Designing a minibinder against the ChsH2 OB-fold domain

The surface this binder covers is a sheet of strands bearing exposed hydrophobic side chains, bordered by arginines and proline-rich loops. It belongs to the ChsH2 C-terminal OB-fold domain-containing protein from Actinomycetota.

Target sequence: MADLAAMTDPMLGKNSAGQAVLLGGFSPQSQRSHFPRGVVCPYTAAEDVVDHELPQTGVLWACTVINSAPPGYFGKVPFGFGVVQLDDGLRIVTRIAADLPGELQIGQAMQLVVEDLPLGTSEEDGTMQIWAFTPTLDQAAT

Starting binder, a helical chain of 64 residues: QMIKYLVKKYPLMAGNEKDAKKVIKIIKKFLKEEFSDSEKEIKKFEKLAKEYKKEGYSWKELLQ

Every structure and outcome here is predicted by a model, not measured in an experiment. Each mutant is made from and compared with the incumbent, the best design so far. Target residues are labelled as such, and all others are the binder's.

What happens with alanine in place of Ile27, which rests on target Phe81, and phenylalanine in place of Glu33, which lies against target Trp61 and Arg91?

Result: The mutant scores far below the incumbent and cannot be placed reliably. Lost hydrophobic bulk or lost charge near the arginine could be responsible.

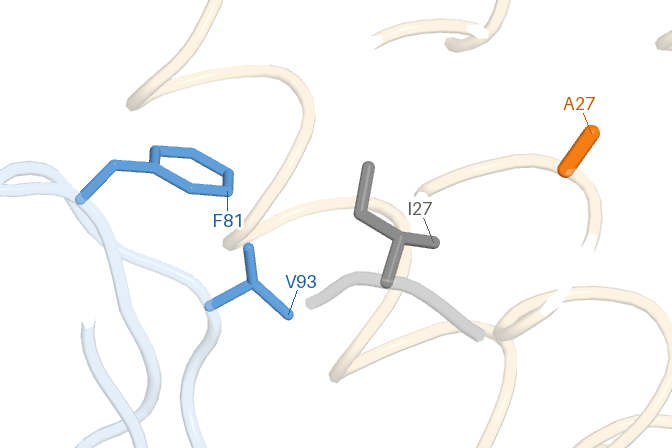
Ala27, overlaid on the earlier pose, near target Phe81 and Val93, with the old side chain gray, the new orange and target residues blue. Only one of the repeated predictions is pictured each time, with dashes for its possible hydrogen bonds; the description keeps to bonds found in a majority of the models.

What about serine in place of Gln1, valine in place of Ile26 and leucine in place of Ala49? Only Ile26 has steady contacts, with target Ala62, Cys63, Thr64, Phe81 and Gly82.

Result: The combination is predicted to improve binding and becomes the incumbent. Val26 keeps only target Thr64, Phe81 and Gly82, and the other two still make no steady contact, so the interface does not explain the gain.

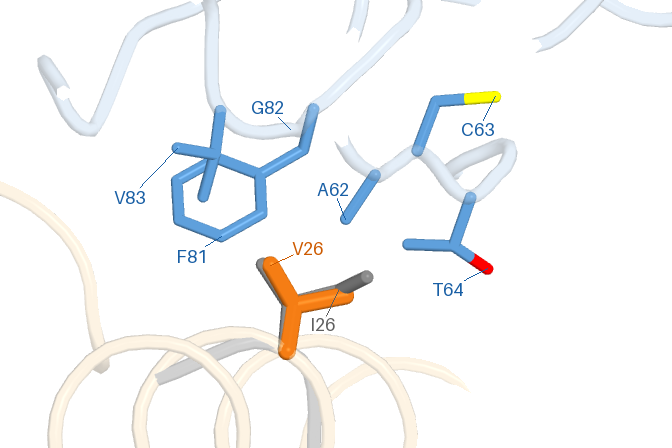
Valine in place of Ile26, near target Thr64, Phe81 and Gly82.

How does the binder fare with tyrosine in place of Met13, glutamate in place of Phe30 and tryptophan in place of Ser58? Met13 touches target Phe79, Phe30 covers target Val83, Arg91 and Val93, and Ser58 grazes target Pro71.

Result: Predicted binding is greatly impaired, and no dependable pose emerges. A charge against the valines is a plausible cause, though either new ring could also interfere.

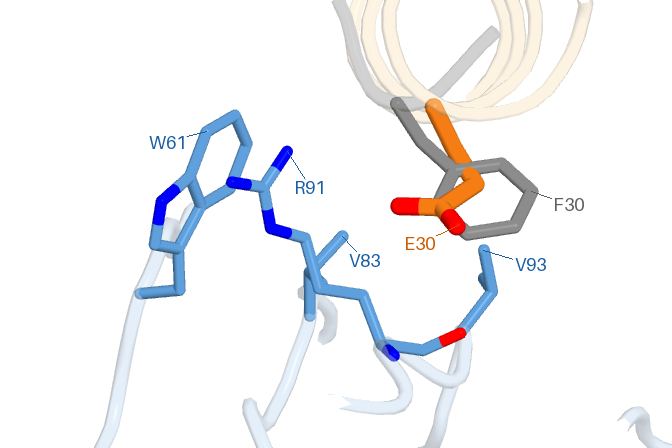
Glutamate in place of Phe30, near target Val83, Arg91 and Val93.

What follows from glutamine in place of Lys9, which forms a salt bridge with target Asp9, and threonine in place of Ser58, which brushes target Pro71?

Result: This mutant scores above the incumbent and replaces it. Gln9 lies against target Phe81, while Thr58 has no steady contact. Tyr10 leaves target Phe81 and Val93, but Tyr5 gains target Val93, including a backbone hydrogen bond, and Trp131. A neutral residue at 9 may help the first helix settle onto this hydrophobic patch.

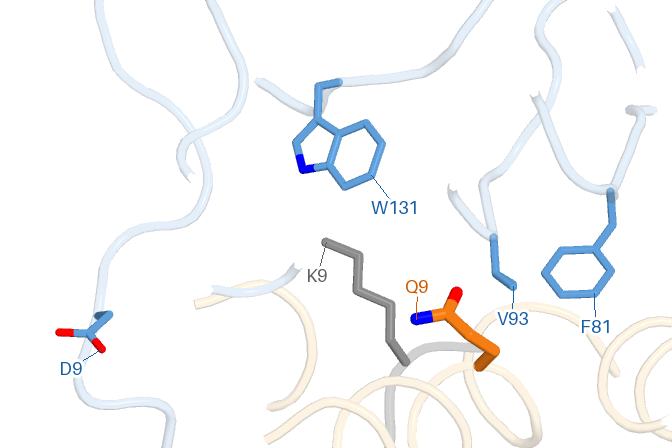
Glutamine in place of Lys9, near target Asp9, Phe81 and Val93.

What about phenylalanine in place of Lys4, lysine in place of Glu55 and arginine in place of Glu61? The originals touch target Leu4, Met1 and, lightly, Ala5, respectively.

Result: Predicted binding is about the same, and the incumbent stays. None of the replacements holds a contact, suggesting that the target's N-terminus contributes little.

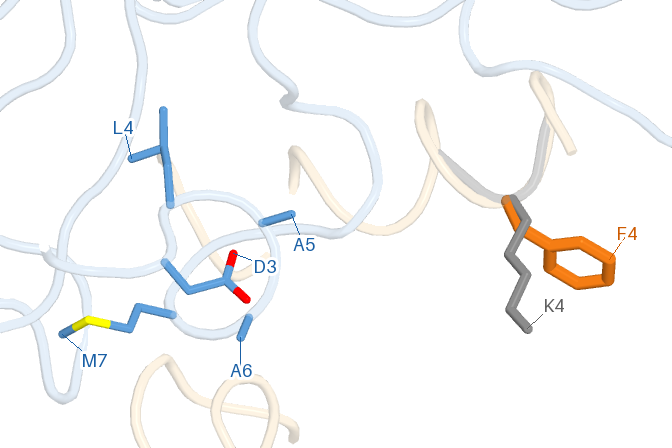
Phenylalanine in place of Lys4, near target Leu4 and Ala5.

What comes of glutamate in place of Lys4, alanine in place of Met13 and leucine in place of Tyr57? Lys4 and Tyr57 meet the target's N-terminus, while Met13 touches target Phe79, Phe81 and Arg95.

Result: The mutant scores level with the incumbent and is set aside. The N-terminal contacts go, and Ala13 only skims target Ile66. Leu12 now reaches both phenylalanines, perhaps compensating.

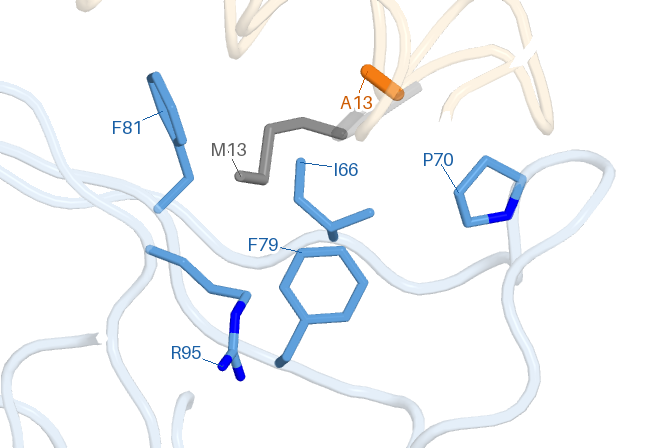
Alanine in place of Met13, near target Ile66, Phe79 and Phe81.

What happens with valine in place of Ile27, on target Phe81, and arginine in place of Glu34, which forms salt bridges with target Arg32 and Arg91 and hydrogen-bonds to target Tyr43?

Result: The pair is predicted to impair binding. The phenylalanine and tyrosine contacts survive, but the salt bridges do not. A positive charge among arginines is the likelier culprit, although the smaller valine may contribute.

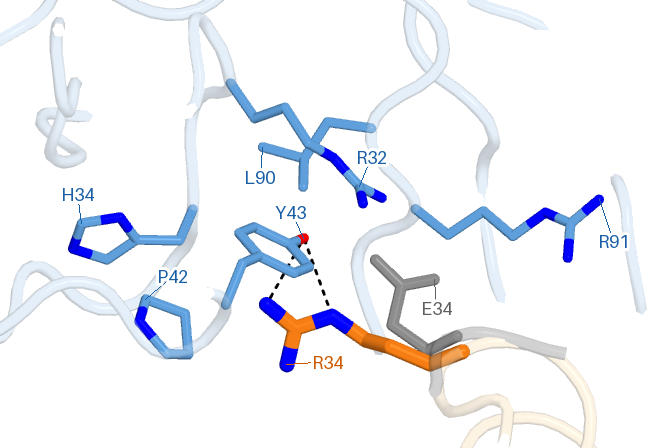
Arginine in place of Glu34, near target Arg32, Tyr43 and Arg91.

What about proline in place of Leu48 and histidine in place of Gln64, which lightly touch target Leu4 and Ala5, respectively?

Result: The mutant scores below the incumbent. Pro48 has no steady contact, His64 grazes target Met1 and Ala2, and Tyr5 loses target Val93 and Trp131. Proline may distort the third helix and shift the binder.

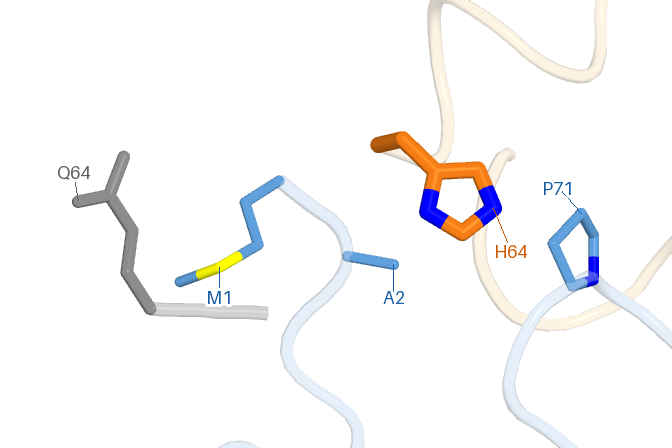
Histidine in place of Gln64, near target Met1 and Ala2, with the old binder overlaid on the new pose.

What follows from phenylalanine in place of Pro11, which brushes target Pro70, and serine in place of Met13, which touches target Phe79, Phe81 and Arg95?

Result: Binding is predicted to improve, making this the incumbent. Phe11 still only brushes the proline, Ser13 keeps both phenylalanines, and Gln9 gains target Val93. Removing a proline may steady the first helix, but neither substitution is tested alone.

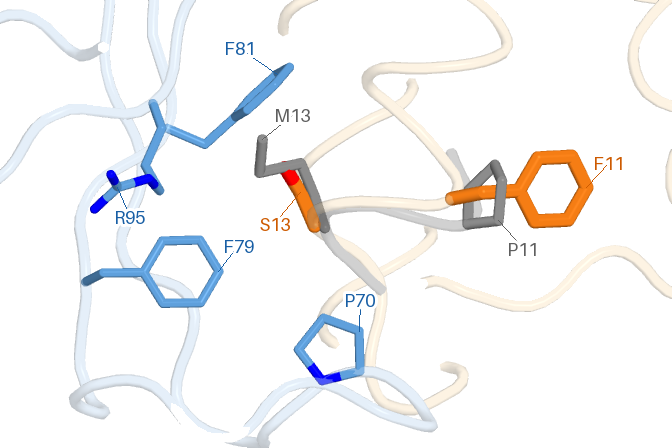
Phe11 and Ser13 replacing proline and methionine, near target Pro70, Phe79 and Phe81.

How does the binder fare with valine in place of Leu6, on target Val93, and glycine in place of Asp19, which touches target Ile66 and hydrogen-bonds to the backbone of target Asn67 and Ser68?

Result: It scores about the same, so neither is kept. Both contacts fade and the hydrogen bonds go, suggesting these are dispensable. Val23 picks up target Ile66.

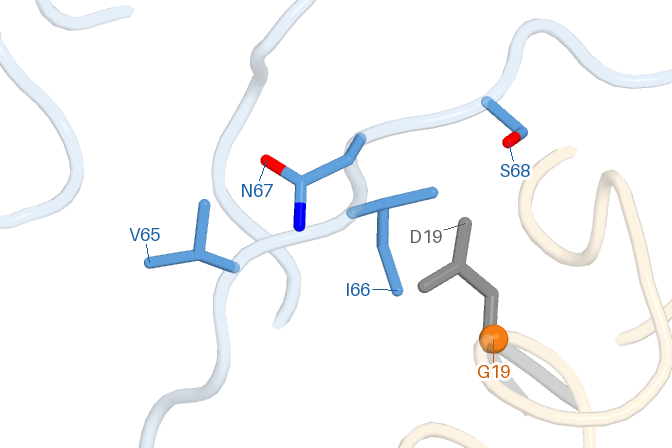
Glycine in place of Asp19, near target Ile66, Asn67 and Ser68.

What about lysine in place of both Tyr5 and Phe30? Tyr5 contacts target Met11, Phe35, Pro36, Val93 and Trp131, and Phe30 covers target Val83, Arg91 and Val93.

Result: These substitutions are predicted to impair binding. Lys5 keeps only target Met11 and Pro36. Lys30 touches target Val93 and hydrogen-bonds to the backbone of target Arg91, while Glu34 loses its salt bridges. Charged chains probably cover this hydrophobic surface less well than rings.

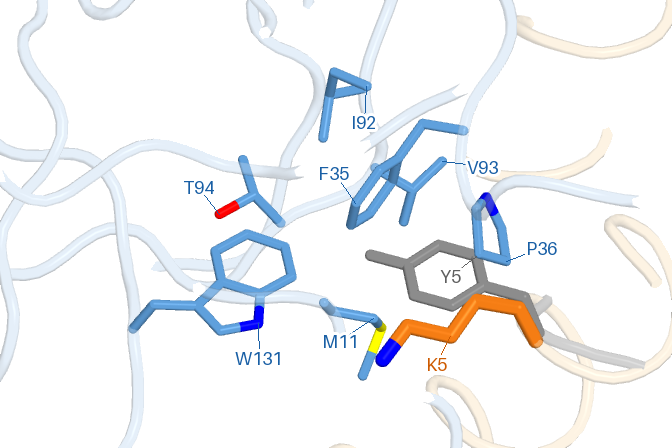
Lysine in place of Tyr5, near target Met11, Pro36 and Trp131.

What comes of isoleucine in place of both Val26, on target Thr64, Phe81 and Gly82, and Leu31, which has no steady contact?

Result: Predicted binding hardly changes, and the incumbent remains. Ile26 regains target Ala62 and Cys63 without evident benefit, so either branched side chain seems to fit.

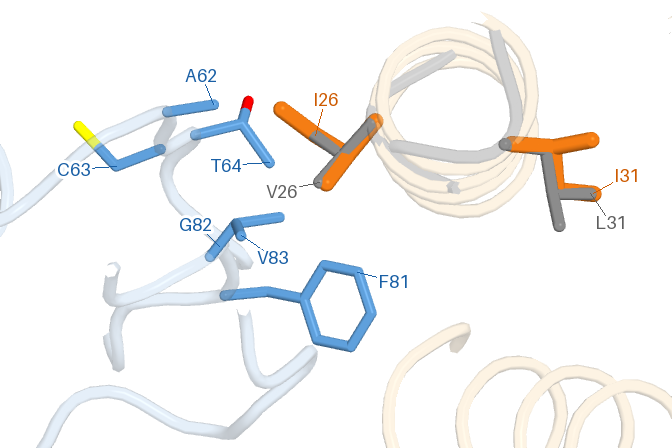
Isoleucines in place of Val26 and Leu31, with target Ala62, Cys63 and Phe81.

What happens with isoleucine in place of Phe11, which grazes target Pro70, and serine in place of Asp19, bonded to the backbone of target Asn67 and Ser68?

Result: The mutant scores on a par with the incumbent and is dropped. Ile11 grazes the same proline, and Ser19 touches target Ile66 without the hydrogen bonds. Neither the ring nor the carboxylate appears essential.

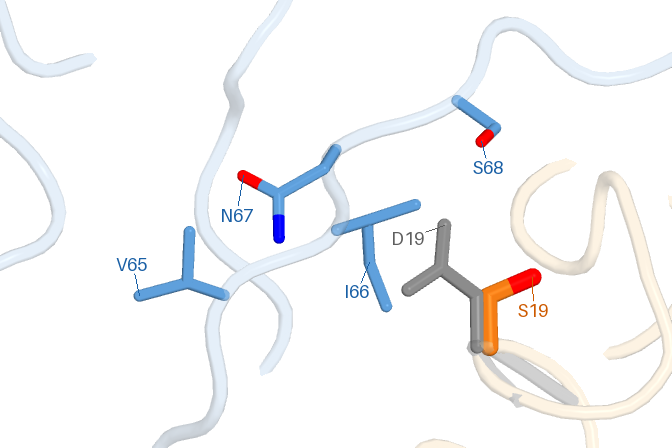
Serine in place of Asp19, near target Ile66, Asn67 and Ser68.

What about histidine in place of Val26, on target Thr64, Phe81 and Gly82, and aspartate in place of Glu33, which touches target Trp61 and forms a salt bridge with target Arg91?

Result: Predicted binding holds steady, and the incumbent stays. His26 hydrogen-bonds to the backbone of target Cys63, possibly offsetting the salt bridge that the shorter Asp33 loses.

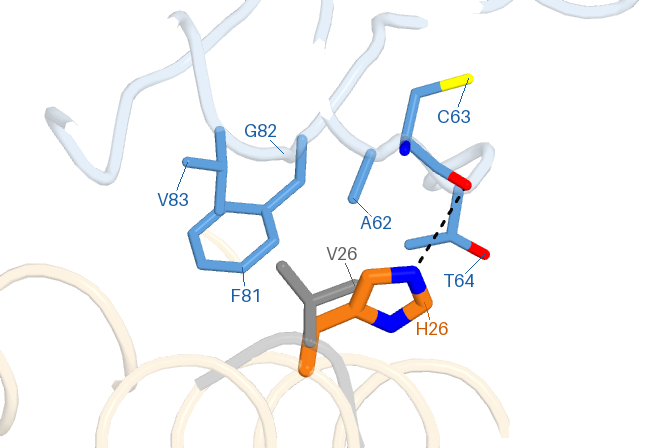
Histidine in place of Val26, near target Cys63, Thr64 and Phe81.

What follows from proline in place of both Tyr5 and Phe30, the rings flanking target Val93, and phenylalanine in place of Leu63, on target Met128?

Result: This mutant scores far below the incumbent. Pro5 keeps only target Pro36, Pro30 loses target Arg91, and Phe63 adds target Asp9. The prolines probably both disrupt their helices and leave hydrophobic surface uncovered.

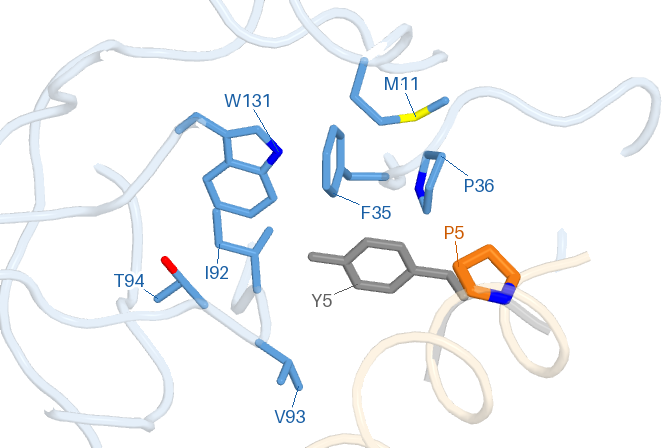
Proline in place of Tyr5, near target Pro36, Val93 and Trp131.

What comes of serine in place of Ala14, which skims target Pro70 and Pro71, and asparagine in place of Asp37, which has no steady contact?

Result: No real change in binding is predicted, and neither is kept. Contacts stay as they were, as might be expected of mild substitutions in peripheral loops.

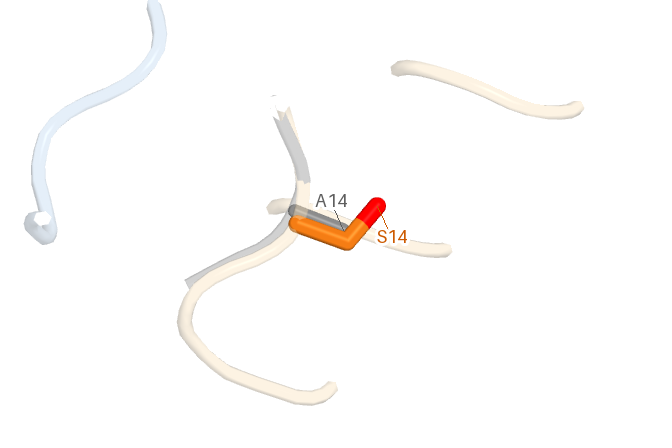
Serine in place of Ala14, with no target residue close enough to draw.

What about histidine in place of Asp19, on the target's Ile66 to Ser68 stretch, and aspartate in place of Glu33, against target Trp61 and Arg91?

Result: The scores are much alike, so the incumbent stands. His19 hydrogen-bonds to target Asn67 and Ser68, while Asp33 keeps only the tryptophan. The salt bridge from position 33 again looks expendable.

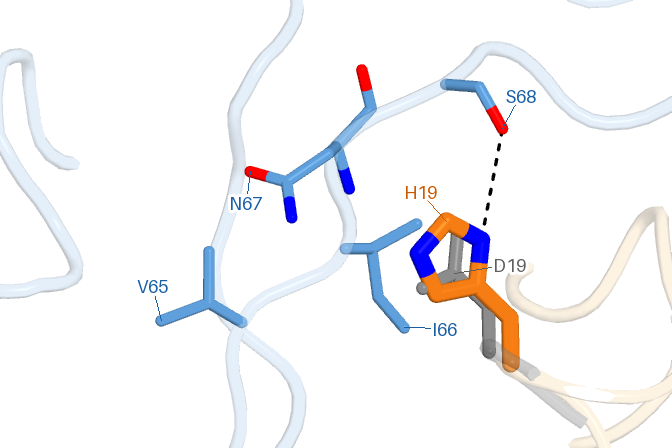
Histidine in place of Asp19, near target Ile66, Asn67 and Ser68.

What happens with tyrosine in place of Asn16, which hydrogen-bonds to target Ser68, and phenylalanine in place of Asp19, which bonds to the same loop's backbone?

Result: The mutant scores below the incumbent. Tyr16 merely brushes target Pro71, and Phe19 lies along the loop without hydrogen bonds. Since glycine and serine were tolerated at 19, losing Asn16 or adding two bulky rings is the likelier cause.

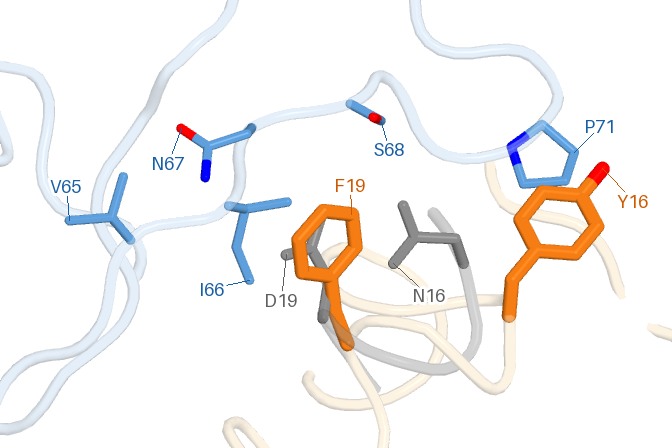
Tyr16 and Phe19 replacing asparagine and aspartate, near target Asn67, Ser68 and Pro71.

The best design carries Ser1, Gln9, Phe11, Ser13, Val26, Leu49 and Thr58. It scores far above the start, with a confidently predicted interface.

Final sequence: SMIKYLVKQYFLSAGNEKDAKKVIKVIKKFLKEEFSDSEKEIKKFEKLLKEYKKEGYTWKELLQ

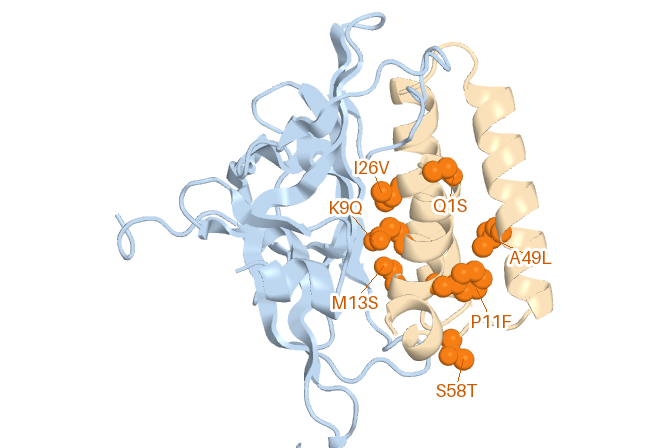
The final complex, with the target pale blue, the binder pale orange and changed side chains as orange spheres.

What does this target want? The predictions favor hydrophobic cover for target Phe81, Val83 and Val93, with aromatic rings at binder positions 5 and 30, isoleucine at 27 and neutral glutamine at 9. They also favor glutamate at 34, facing target Arg32 and Arg91, and polar Asn16 beside target Ser68. Trp59, against the target's Pro70 to Tyr73 loop, is a persistent but untested contact.

Position 13 accepts small side chains, 19 accepts small or polar ones, 26 accepts valine, isoleucine or histidine, and 33 accepts either acid. The predictions disfavor prolines within helices, charges at 5 and 30, a positive residue at 34, and paired bulky rings at 16 and 19. Because substitutions always came in groups, each preference remains an inference.